# Shaping a nanobody against a bacterial plasmid stabilization protein

The starting design was a 116-residue nanobody, modelled with its three binding loops (CDR1, CDR2 and CDR3) against a largely helical face of a bacterial plasmid stabilization protein. All structures and outcomes here are computed predictions, plausible but untested by experiment.

Target sequence: MNNVRFLRPAELEMLDAVRYYEIQAPGLGVKFLDKIDSAVQGIANYPEACPVLRGNIRRRLIYRFPYGLLYRIDPTEIIVLATMHLHRHPDYWLDRA

Starting nanobody: QVQLVESGGGLVQPGGRLRLSCAASGFIIRLYKMQWYRQSPGTERELVAAIGPLNSGIDYGDSVKGRFTISRDNAKTTVYLEMNSLKPEDTATYYCSASLLDDKYWGRGTQVTVSS

Predicted starting complex, target first:
């Protein structure tokens, strides 16, 4: 199993999304986190299964939520650069690569 | 609010093994970076091991690398420290810590003593 590491901006985006959904309905933030957890496990187990979005950056879509995890496969670990809401500007994360 | 309870400390001979546990609770605890620190009398707390949110990002202190292993359970609410090849220098109070952004929480600690 590959080690997955979140960049700090990606962690903040994940936290903000969890908080947002919990405000919408009690428990919805936890359900979102469950889907993120499943996505992280999928990336760790099958890092090359998701399509390349740009350069060496791949995107794993989050089931039932309008989010994706943007990640890069490095020699010793996998780096998640963004927990991206899919309606954001598609290039907003480029300075993190 | 975050609550942390360490267990599994004790007296062990050099070369021995122990497993420490940290039972963690709180809203969205899986997003917390979880850490083990240790402190001997007269010294500052030192980082032993860290595991990031959702089991991302594992780091170790130089003096324990290769001997200690940090992990989380499947629910990601309990953090473990597997300690192998224990040395007298590992004698300390071991503290579990949870952090998110600028917030940091500590457990009360569990004593590990490595002595013949």
């Amino acid at each position: 199993m590959n080690n997955v590491r979140f960049l700090r901006p990606a962690e903040l985006e994940m936290l903000d999304a969890v908080r947002y959904y919990e405000i919408q309905a009690p428990g919805l933030g936890v359900k979102f986190l469950d889907k993120i957890d499943s996505a992280v496990q999928g990336i760790a187990n099958y890092p090359e299964a998701c399509p390349v979005l740009r350069g060496n950056i791949r995107r794993r879509l989050i089931y039932r939520f309008p989010y994706g995890l943007l990640y890069r496969i490095d020699p010793t670990e996998i780096i998640v650069l963004a927990t991206m809401h899919l309606h954001r500007h598609p290039d907003y994360w480029l300075d993190r690569a | 609010q975050v609550q942390l309870v360490e267990s599994g400390g004790g007296l062990v001979q050099p070369g021995g093994r122990l497993r420490l546990s940290c039972a963690a609770s709180g809203f969205i605890i899986r997003l917390y970076k979880m850490q083990w620190y240790r402190q001997s009398p007269g010294t500052e707390r030192e980082l032993v091991a860290a595991i990031g949110p959702l089991n991302s990002g594992i780091d170790y202190g130089d003096s324990v690398k290769g001997r200690f292993t940090i992990s989380r359970d499947n629910a990601k609410t309990t953090v473990y420290l597997e300690m192998n090849s224990l040395k007298p220098e590992d004698t300390a109070t071991y503290y579990c810590s949870a952090s998110l952004l600028d917030d940091k929480y500590w457990g009360r600690g569990t004593q590990v003593t490595v002595s013949s």

Numbering runs sequentially along each chain, without an antibody scheme. In CDR1, F27 lay against target E22, L31 covered target M14, L15, V18 and L33, and R30 rested on target L33 while forming salt bridges to D34 and D37.

In CDR2, P53 met target E11, L54 sat against target L33, I36 and D37, and S56 touched target F6. G57 hydrogen-bonded to the backbone of target N3 and V4, and D59 paired with target R5. Framework K76 paired with target D37. In CDR3, L100 and L101 shared target L15, with L101 also reaching L12.

Each mutant was made from the best design so far, called the working design, and compared with it. Mutations always refer to the binder.

## I29F + R30K + I58T

This mutant was predicted to grip the target less firmly than the starting design. Lysine kept the positive charge at position 30, but lacks the broad guanidinium group with which arginine can span acids such as target D34 and D37. I29 and I58 had contributed little direct contact. No reliable pose emerged, so the arginine explanation remained an inference.

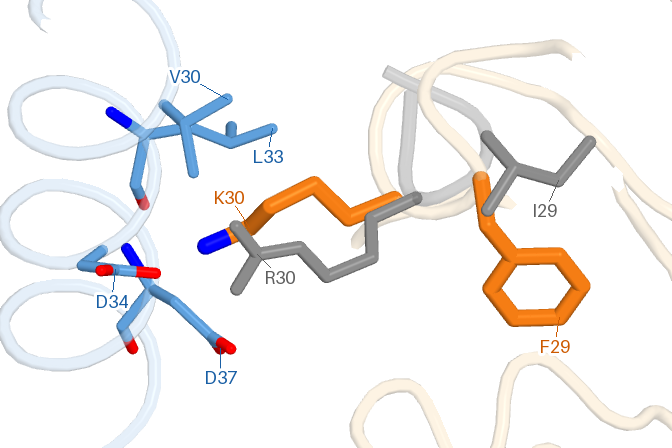
R30K and I29F laid onto the earlier pose near target V30, L33, D34 and D37, with old side chains gray, new ones orange and target residues blue. Only one of the repeated predictions is pictured each time, with dashes for its possible hydrogen bonds; a bond that most other predictions lack is treated as absent in the text.

## F27M + L54Q + S56T

These mutations pushed predicted binding sharply downward. F27 had lain against target E22 and S56 against F6, while L54 had occupied the largely nonpolar surface at target L33 and I36. A polar glutamine may have suited that surface poorly, though the mutant had no dependable pose to show it.

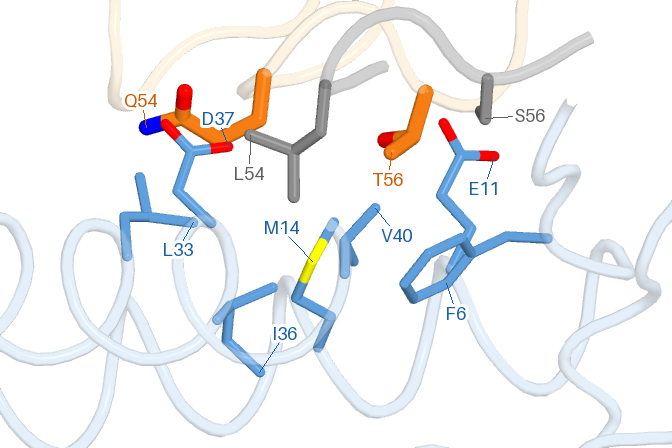
L54Q and S56T with target F6, E11, M14, L33, I36, D37 and V40.

## G57R + L100I

The computed effect of this pair was strongly unfavorable. G57 had bonded to the backbone of target N3 and V4, where a long arginine might crowd the chain or repel target R5. Isoleucine also changed the shape presented to target L15. The model could not place the binder with confidence.

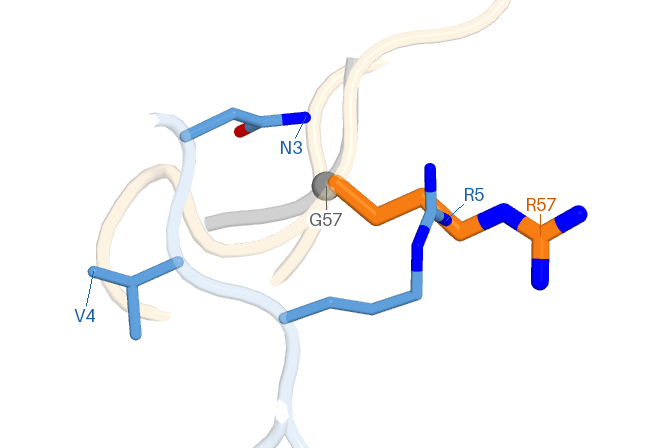
G57R laid onto the earlier pose beside target N3, V4 and R5.

## R30M + G57Q

In the model, these mutations greatly weakened binding. Methionine could mimic the nonpolar stem of R30 on target L33, but not its salt bridges to D34 and D37. Glutamine added bulk where G57 had approached the target backbone. With the pose unresolved, either could have been responsible.

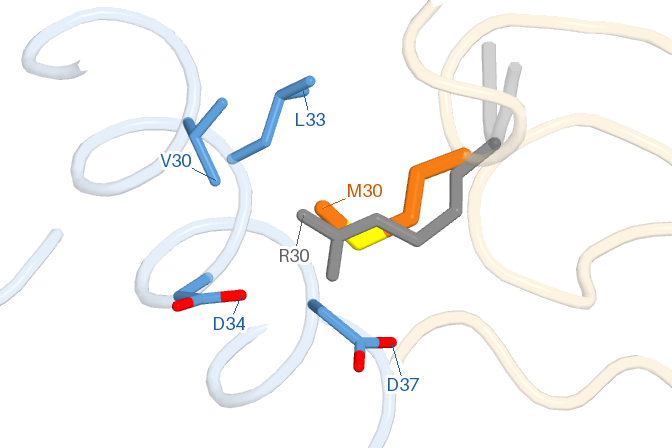
R30M with target V30, L33, D34 and D37.

## R30L + L100T

The predicted effect on binding was severely detrimental. Leucine removed the charge facing target D34 and D37, and threonine offered target L15 a smaller, more polar partner than L100 had. Both plausibly cost something, but no trustworthy pose was obtained.

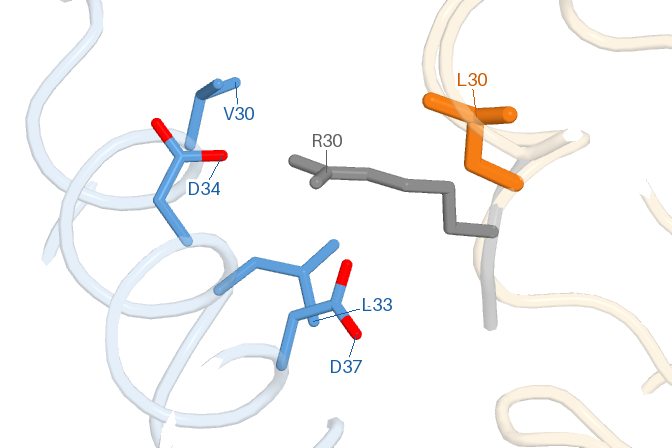
R30L laid onto the earlier pose near target V30, L33, D34 and D37.

## F27T + I28S + L54N + L101Y

This mutant was expected to hold the target far less firmly. Small polar residues replaced F27, which had met target E22, the lightly engaged I28, and L54, which had covered target L33 and I36. A bulky tyrosine replaced L101 beside target L12 and L15. Lost hydrophobic contact was a likely cause, although the binder's placement was uncertain.

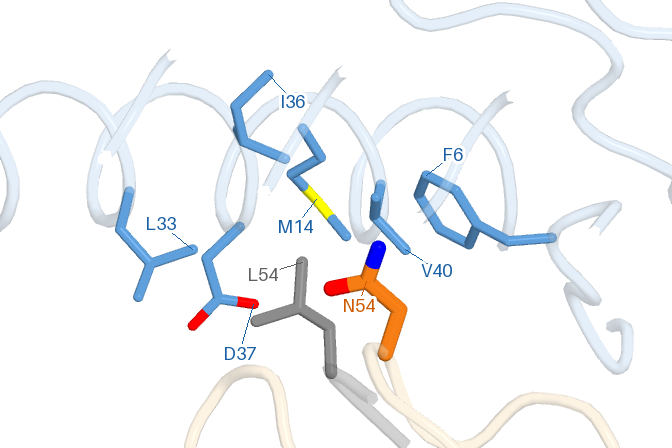
L54N laid onto the earlier pose among target F6, M14, L33, I36, D37 and V40.

## I28V + P53V + S56T

These mutations moved predicted binding upward, and the mutant became the working design. Position 53 left the charged target E11 for L15 and L33, natural partners for valine. V28 only grazed target V30, and T56 gave up target F6 for a light touch on V4.

The pose shifted as well. R30 gained target V30, L31 traded target M14 and L15 for E22 and G29, and F27 left target E22. L54 now lay against target F6, M14, I36 and D37, L101 met target L15, D16 and R19, and D102 formed a salt bridge to target R19. The gain may have come from this overall reseating.

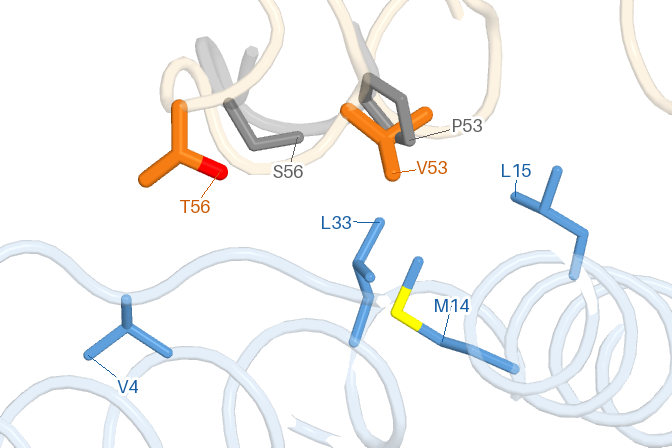
P53V and S56T with target V4, M14, L15 and L33, the old binder laid onto the new pose.

## V28I + V53P + K104R

The modelled effect was unfavorable compared with the new working design. I28 pressed more fully on target V30, and P53 kept target L15 and L33 while adding M14. Position 104 stayed out of contact. However, R30 lost target V30 and its salt bridge to D37, and binder K33 came near the similarly charged target R8. These indirect costs may have outweighed the local gains.

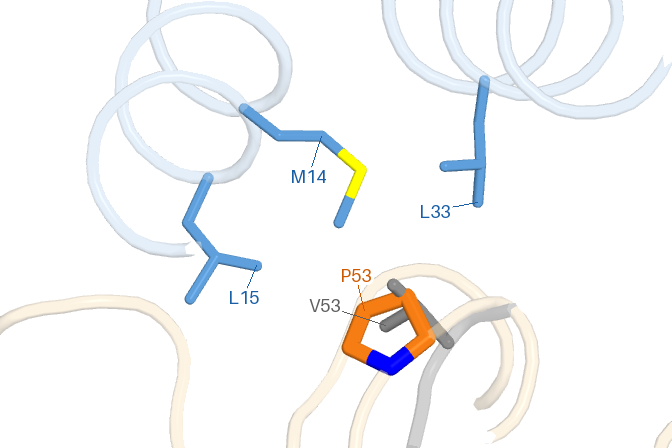
V53P with target M14, L15 and L33.

## R30E + L31F + L54Y

Together these were predicted to weaken binding drastically. Glutamate put a negative charge where R30 had paired with target D34 and D37, inviting repulsion. Aromatic rings replaced L31, near target V18 and V30, and L54, near target M14 and I36, and may have been too large. No credible pose was available to check either idea.

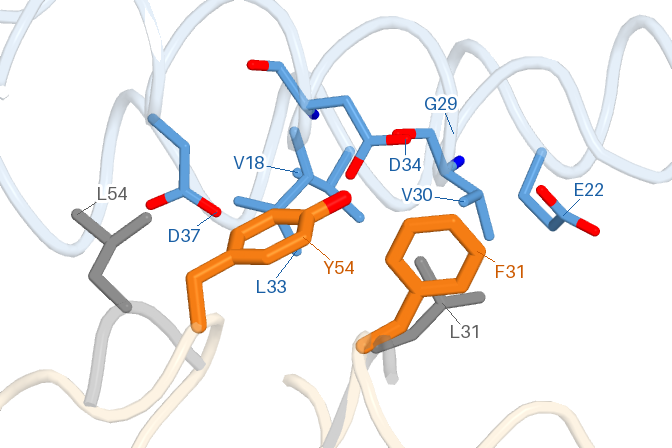
L54Y and L31F laid onto the earlier pose with target V18, E22, G29, V30, L33, D34 and D37.

## V53M + T56V

The effect of this pair on computed binding was highly detrimental. The longer M53 reached target F6 and M14 instead of L15 and L33, and V56 settled against target V4 and V40. The pose shifted, separating R30 from target V30, breaking its salt bridge to D37 and taking L31 off target V18. The new hydrophobic contacts apparently did not compensate.

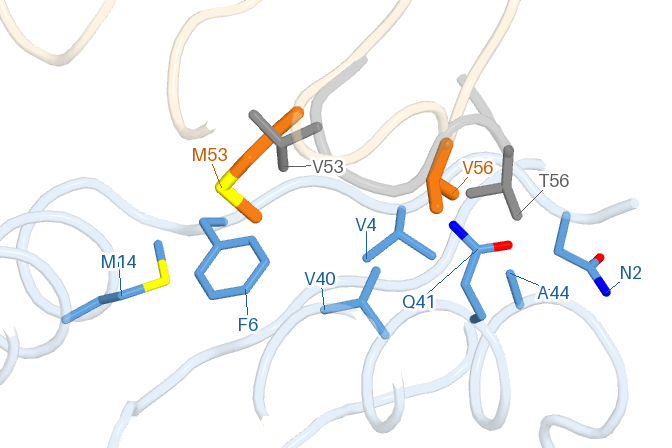
V53M and T56V with target N2, V4, F6, M14, V40, Q41 and A44, the old binder laid onto the new pose.

## L31Q + L54I + L101I + D102Y

This mutant had a much looser predicted grip. Glutamine brought a polar group to the site of L31 near target V18 and V30, and tyrosine removed the charge that had paired D102 with target R19. The isoleucines stayed hydrophobic but branched closer to the backbone than the leucines had. The model found no convincing pose, leaving the cause open.

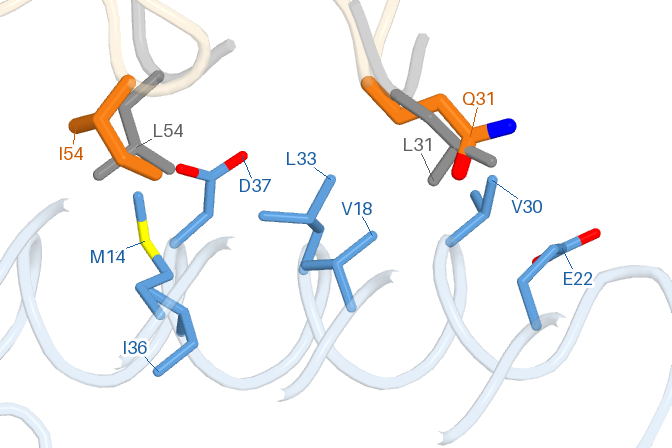
L54I and L31Q with target M14, V18, E22, V30, L33, I36 and D37.

## V53P + T56S + S99K

These mutations drove modelled binding steeply downward. P53 touched target M14 in place of L15 and L33, S56 returned to target F6, and position 99 remained out of contact. Meanwhile L54 lost target F6 and M14, and R30 lost target V30, suggesting a poorer fit for both CDR1 and CDR2.

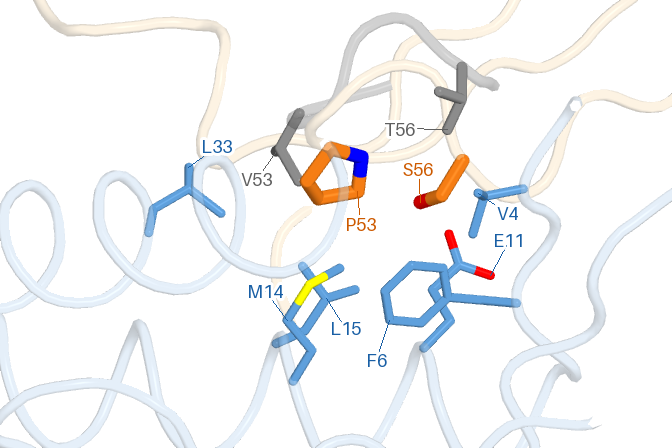
V53P and T56S with target V4, F6, E11, M14, L15 and L33.

## L101Y + D102E

The predicted effect was very unfavorable. Y101 lay against target L12 and L15 and hydrogen-bonded to D16, but lost the leucine's contact with R19. E102 made no steady contact, so its salt bridge to target R19 went too. In the shifted pose, R30 lost target V30 and its pairing with D37. The ring may have displaced the binder, though the mutations were not tested separately.

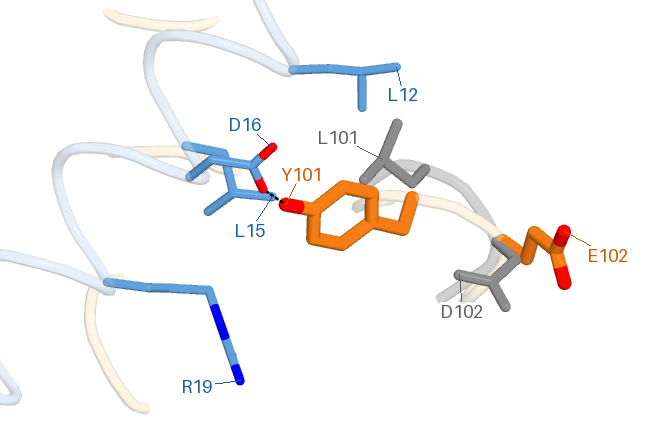
L101Y and D102E with target L12, L15, D16 and R19, the old binder laid onto the new pose.

## V28I + V53P + N55S + S99K

This combination left predicted binding essentially as it was, and the working design was kept. P53 held target L33 but not L15, while position 55, previously unengaged, gained a backbone hydrogen bond with target D37. I28 skimmed target E22 and V30, and K99 made no steady contact. Proline at 53 could evidently be tolerated, perhaps because the rest of the interface stayed intact here.

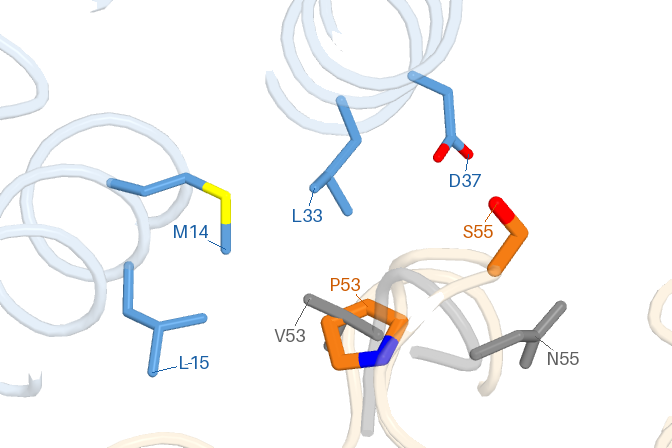
V53P and N55S with target M14, L15, L33 and D37.

## L31F + T56Y + D102E

The computed effect on binding was severely detrimental. Large rings replaced L31, which had fitted among target V18, E22, G29 and V30, and T56, at the edge of target V4. Glutamate kept the charge facing target R19. Crowding by the rings was plausible, but no reliable pose supported it.

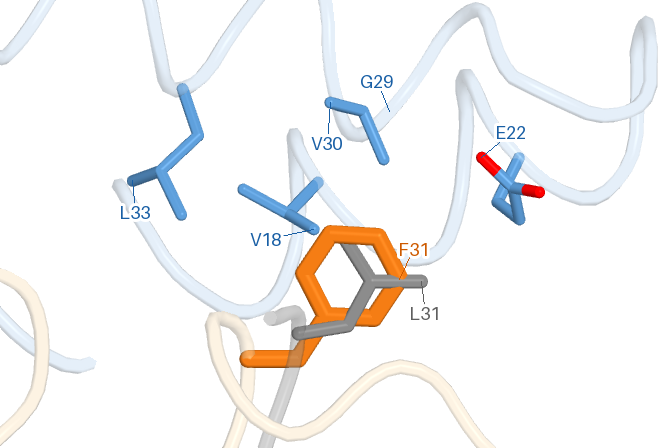
L31F with target V18, E22, G29, V30 and L33.

## V53P + T56S + I58T + K104Q

This mutant was predicted to grip far less firmly. S56 gained backbone hydrogen bonds with target V4 and R5 and touched F6, but P53 left target L15 and L33 and merely brushed E11. T58 grazed target N3, and Q104 stayed clear. The pose shifted, taking R30 off target V30 and L31 off V18 and E22. The extra hydrogen bonds seemed a poor exchange for that packing.

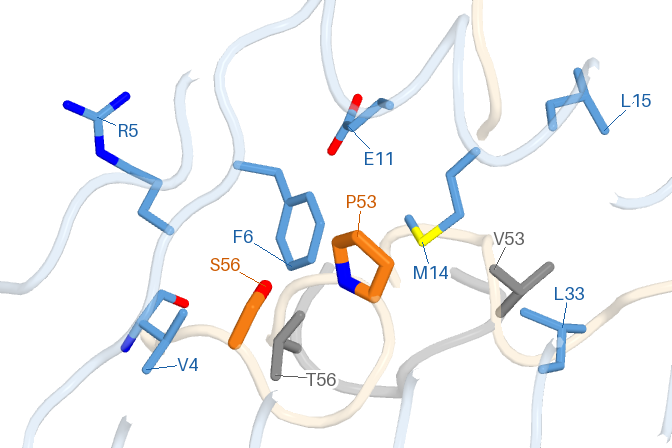
T56S and V53P with target V4, R5, F6, E11, M14, L15 and L33.

## L31V + L54G + L100I + L101S

Predicted binding fell a long way with these mutations, and the binder adopted a different pose. Glycine left no side chain to fill the site of L54, and V31 moved there, onto target M14, I36 and D37, also touching L33. I100 and S101 abandoned target L15, with I100 meeting F6 and E11 and S101 hydrogen-bonding to E11. Trimming several leucines probably removed the support for the earlier pose.

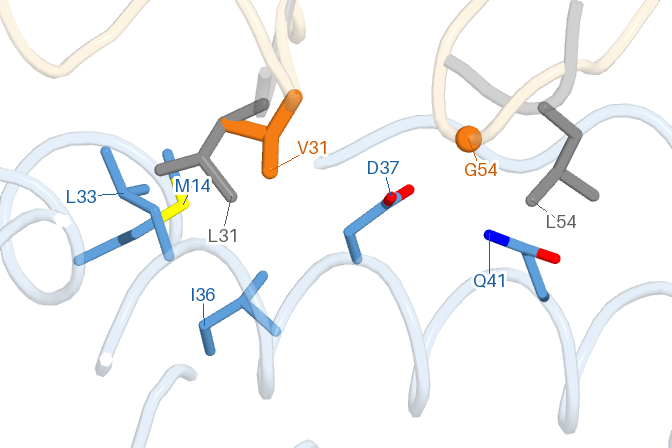
L31V and L54G with target M14, L33, I36, D37 and Q41, the old binder laid onto the new pose.

## L31I + K104I

The modelled effect was favorable, and both mutations entered the working design. I31 kept target V18, E22 and V30 but no longer touched G29, while position 104 remained out of contact. L100 gained target R19, and L54 lost target I36. Isoleucine preserved the size and hydrophobicity of leucine, but these small contact changes did not clearly explain the gain.

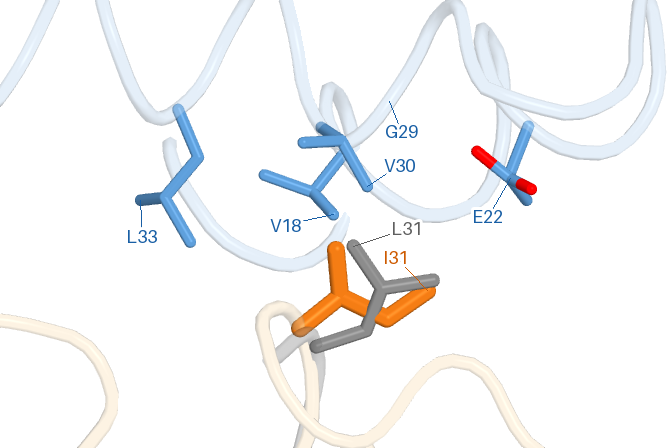
L31I with target V18, E22, G29, V30 and L33.

## I29F + G57H + D102E + D103E

These mutations strengthened predicted binding and were carried forward. E102 kept the salt bridge to target R19, whereas E103 lost the one D103 had made. F29 had no steady contact. G57 had been disengaged in this pose, and histidine there lightly touched target F6 and E11. L54 gained contact with target I36 and D37, which may have helped, though no single mutation could be credited.

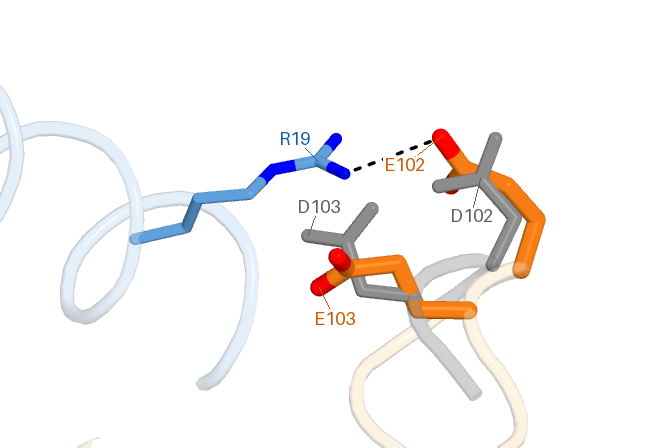
D102E and D103E with target R19.

## What the target wants from a binder

The best design overall carried I28V + I29F + L31I + P53V + S56T + G57H + D102E + D103E + K104I. Its interface was confidently modelled, and its predicted binding was far better than at the start.

Final nanobody: QVQLVESGGGLVQPGGRLRLSCAASGFVFRIYKMQWYRQSPGTERELVAAIGVLNTHIDYGDSVKGRFTISRDNAKTTVYLEMNSLKPEDTATYYCSASLLEEIYWGRGTQVTVSS

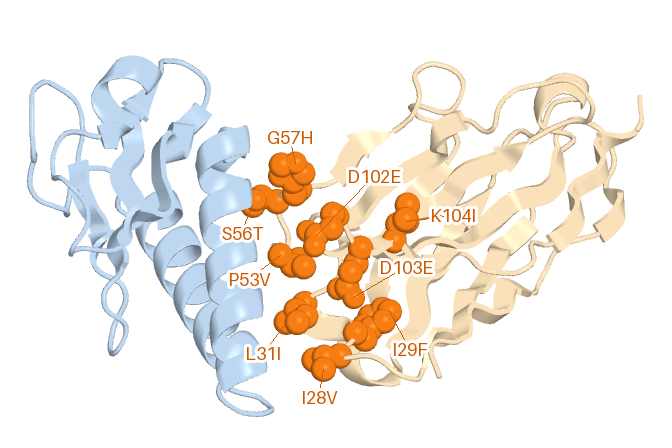
The whole final complex, with the target pale blue, the binder pale orange and side chains that differ from the start as orange spheres.

The predictions favored aliphatic side chains across the target's helical face. I31 covered target V18, E22 and V30, V53 met target L33, and L54 lay among target F6, M14, I36 and D37. L100 and L101 shared target L15 and R19. At the margins, V28 touched target E22 and T56 hydrogen-bonded to the backbone of target V4.

They also favored complementary charges beside that face: arginine at binder position 30 for target D34 and D37, and an acid at 102 for target R19. Every mutant that replaced R30 fared worse, as did those in which it slipped off target V30.

The predictions argued against aromatic or polar residues at 31 and 54, tyrosine at 101, and small polar replacements for the CDR3 leucines, although all were tested alongside other mutations. Above all, they disfavored new local contacts that came at the cost of unseating R30 and its hydrophobic neighbors.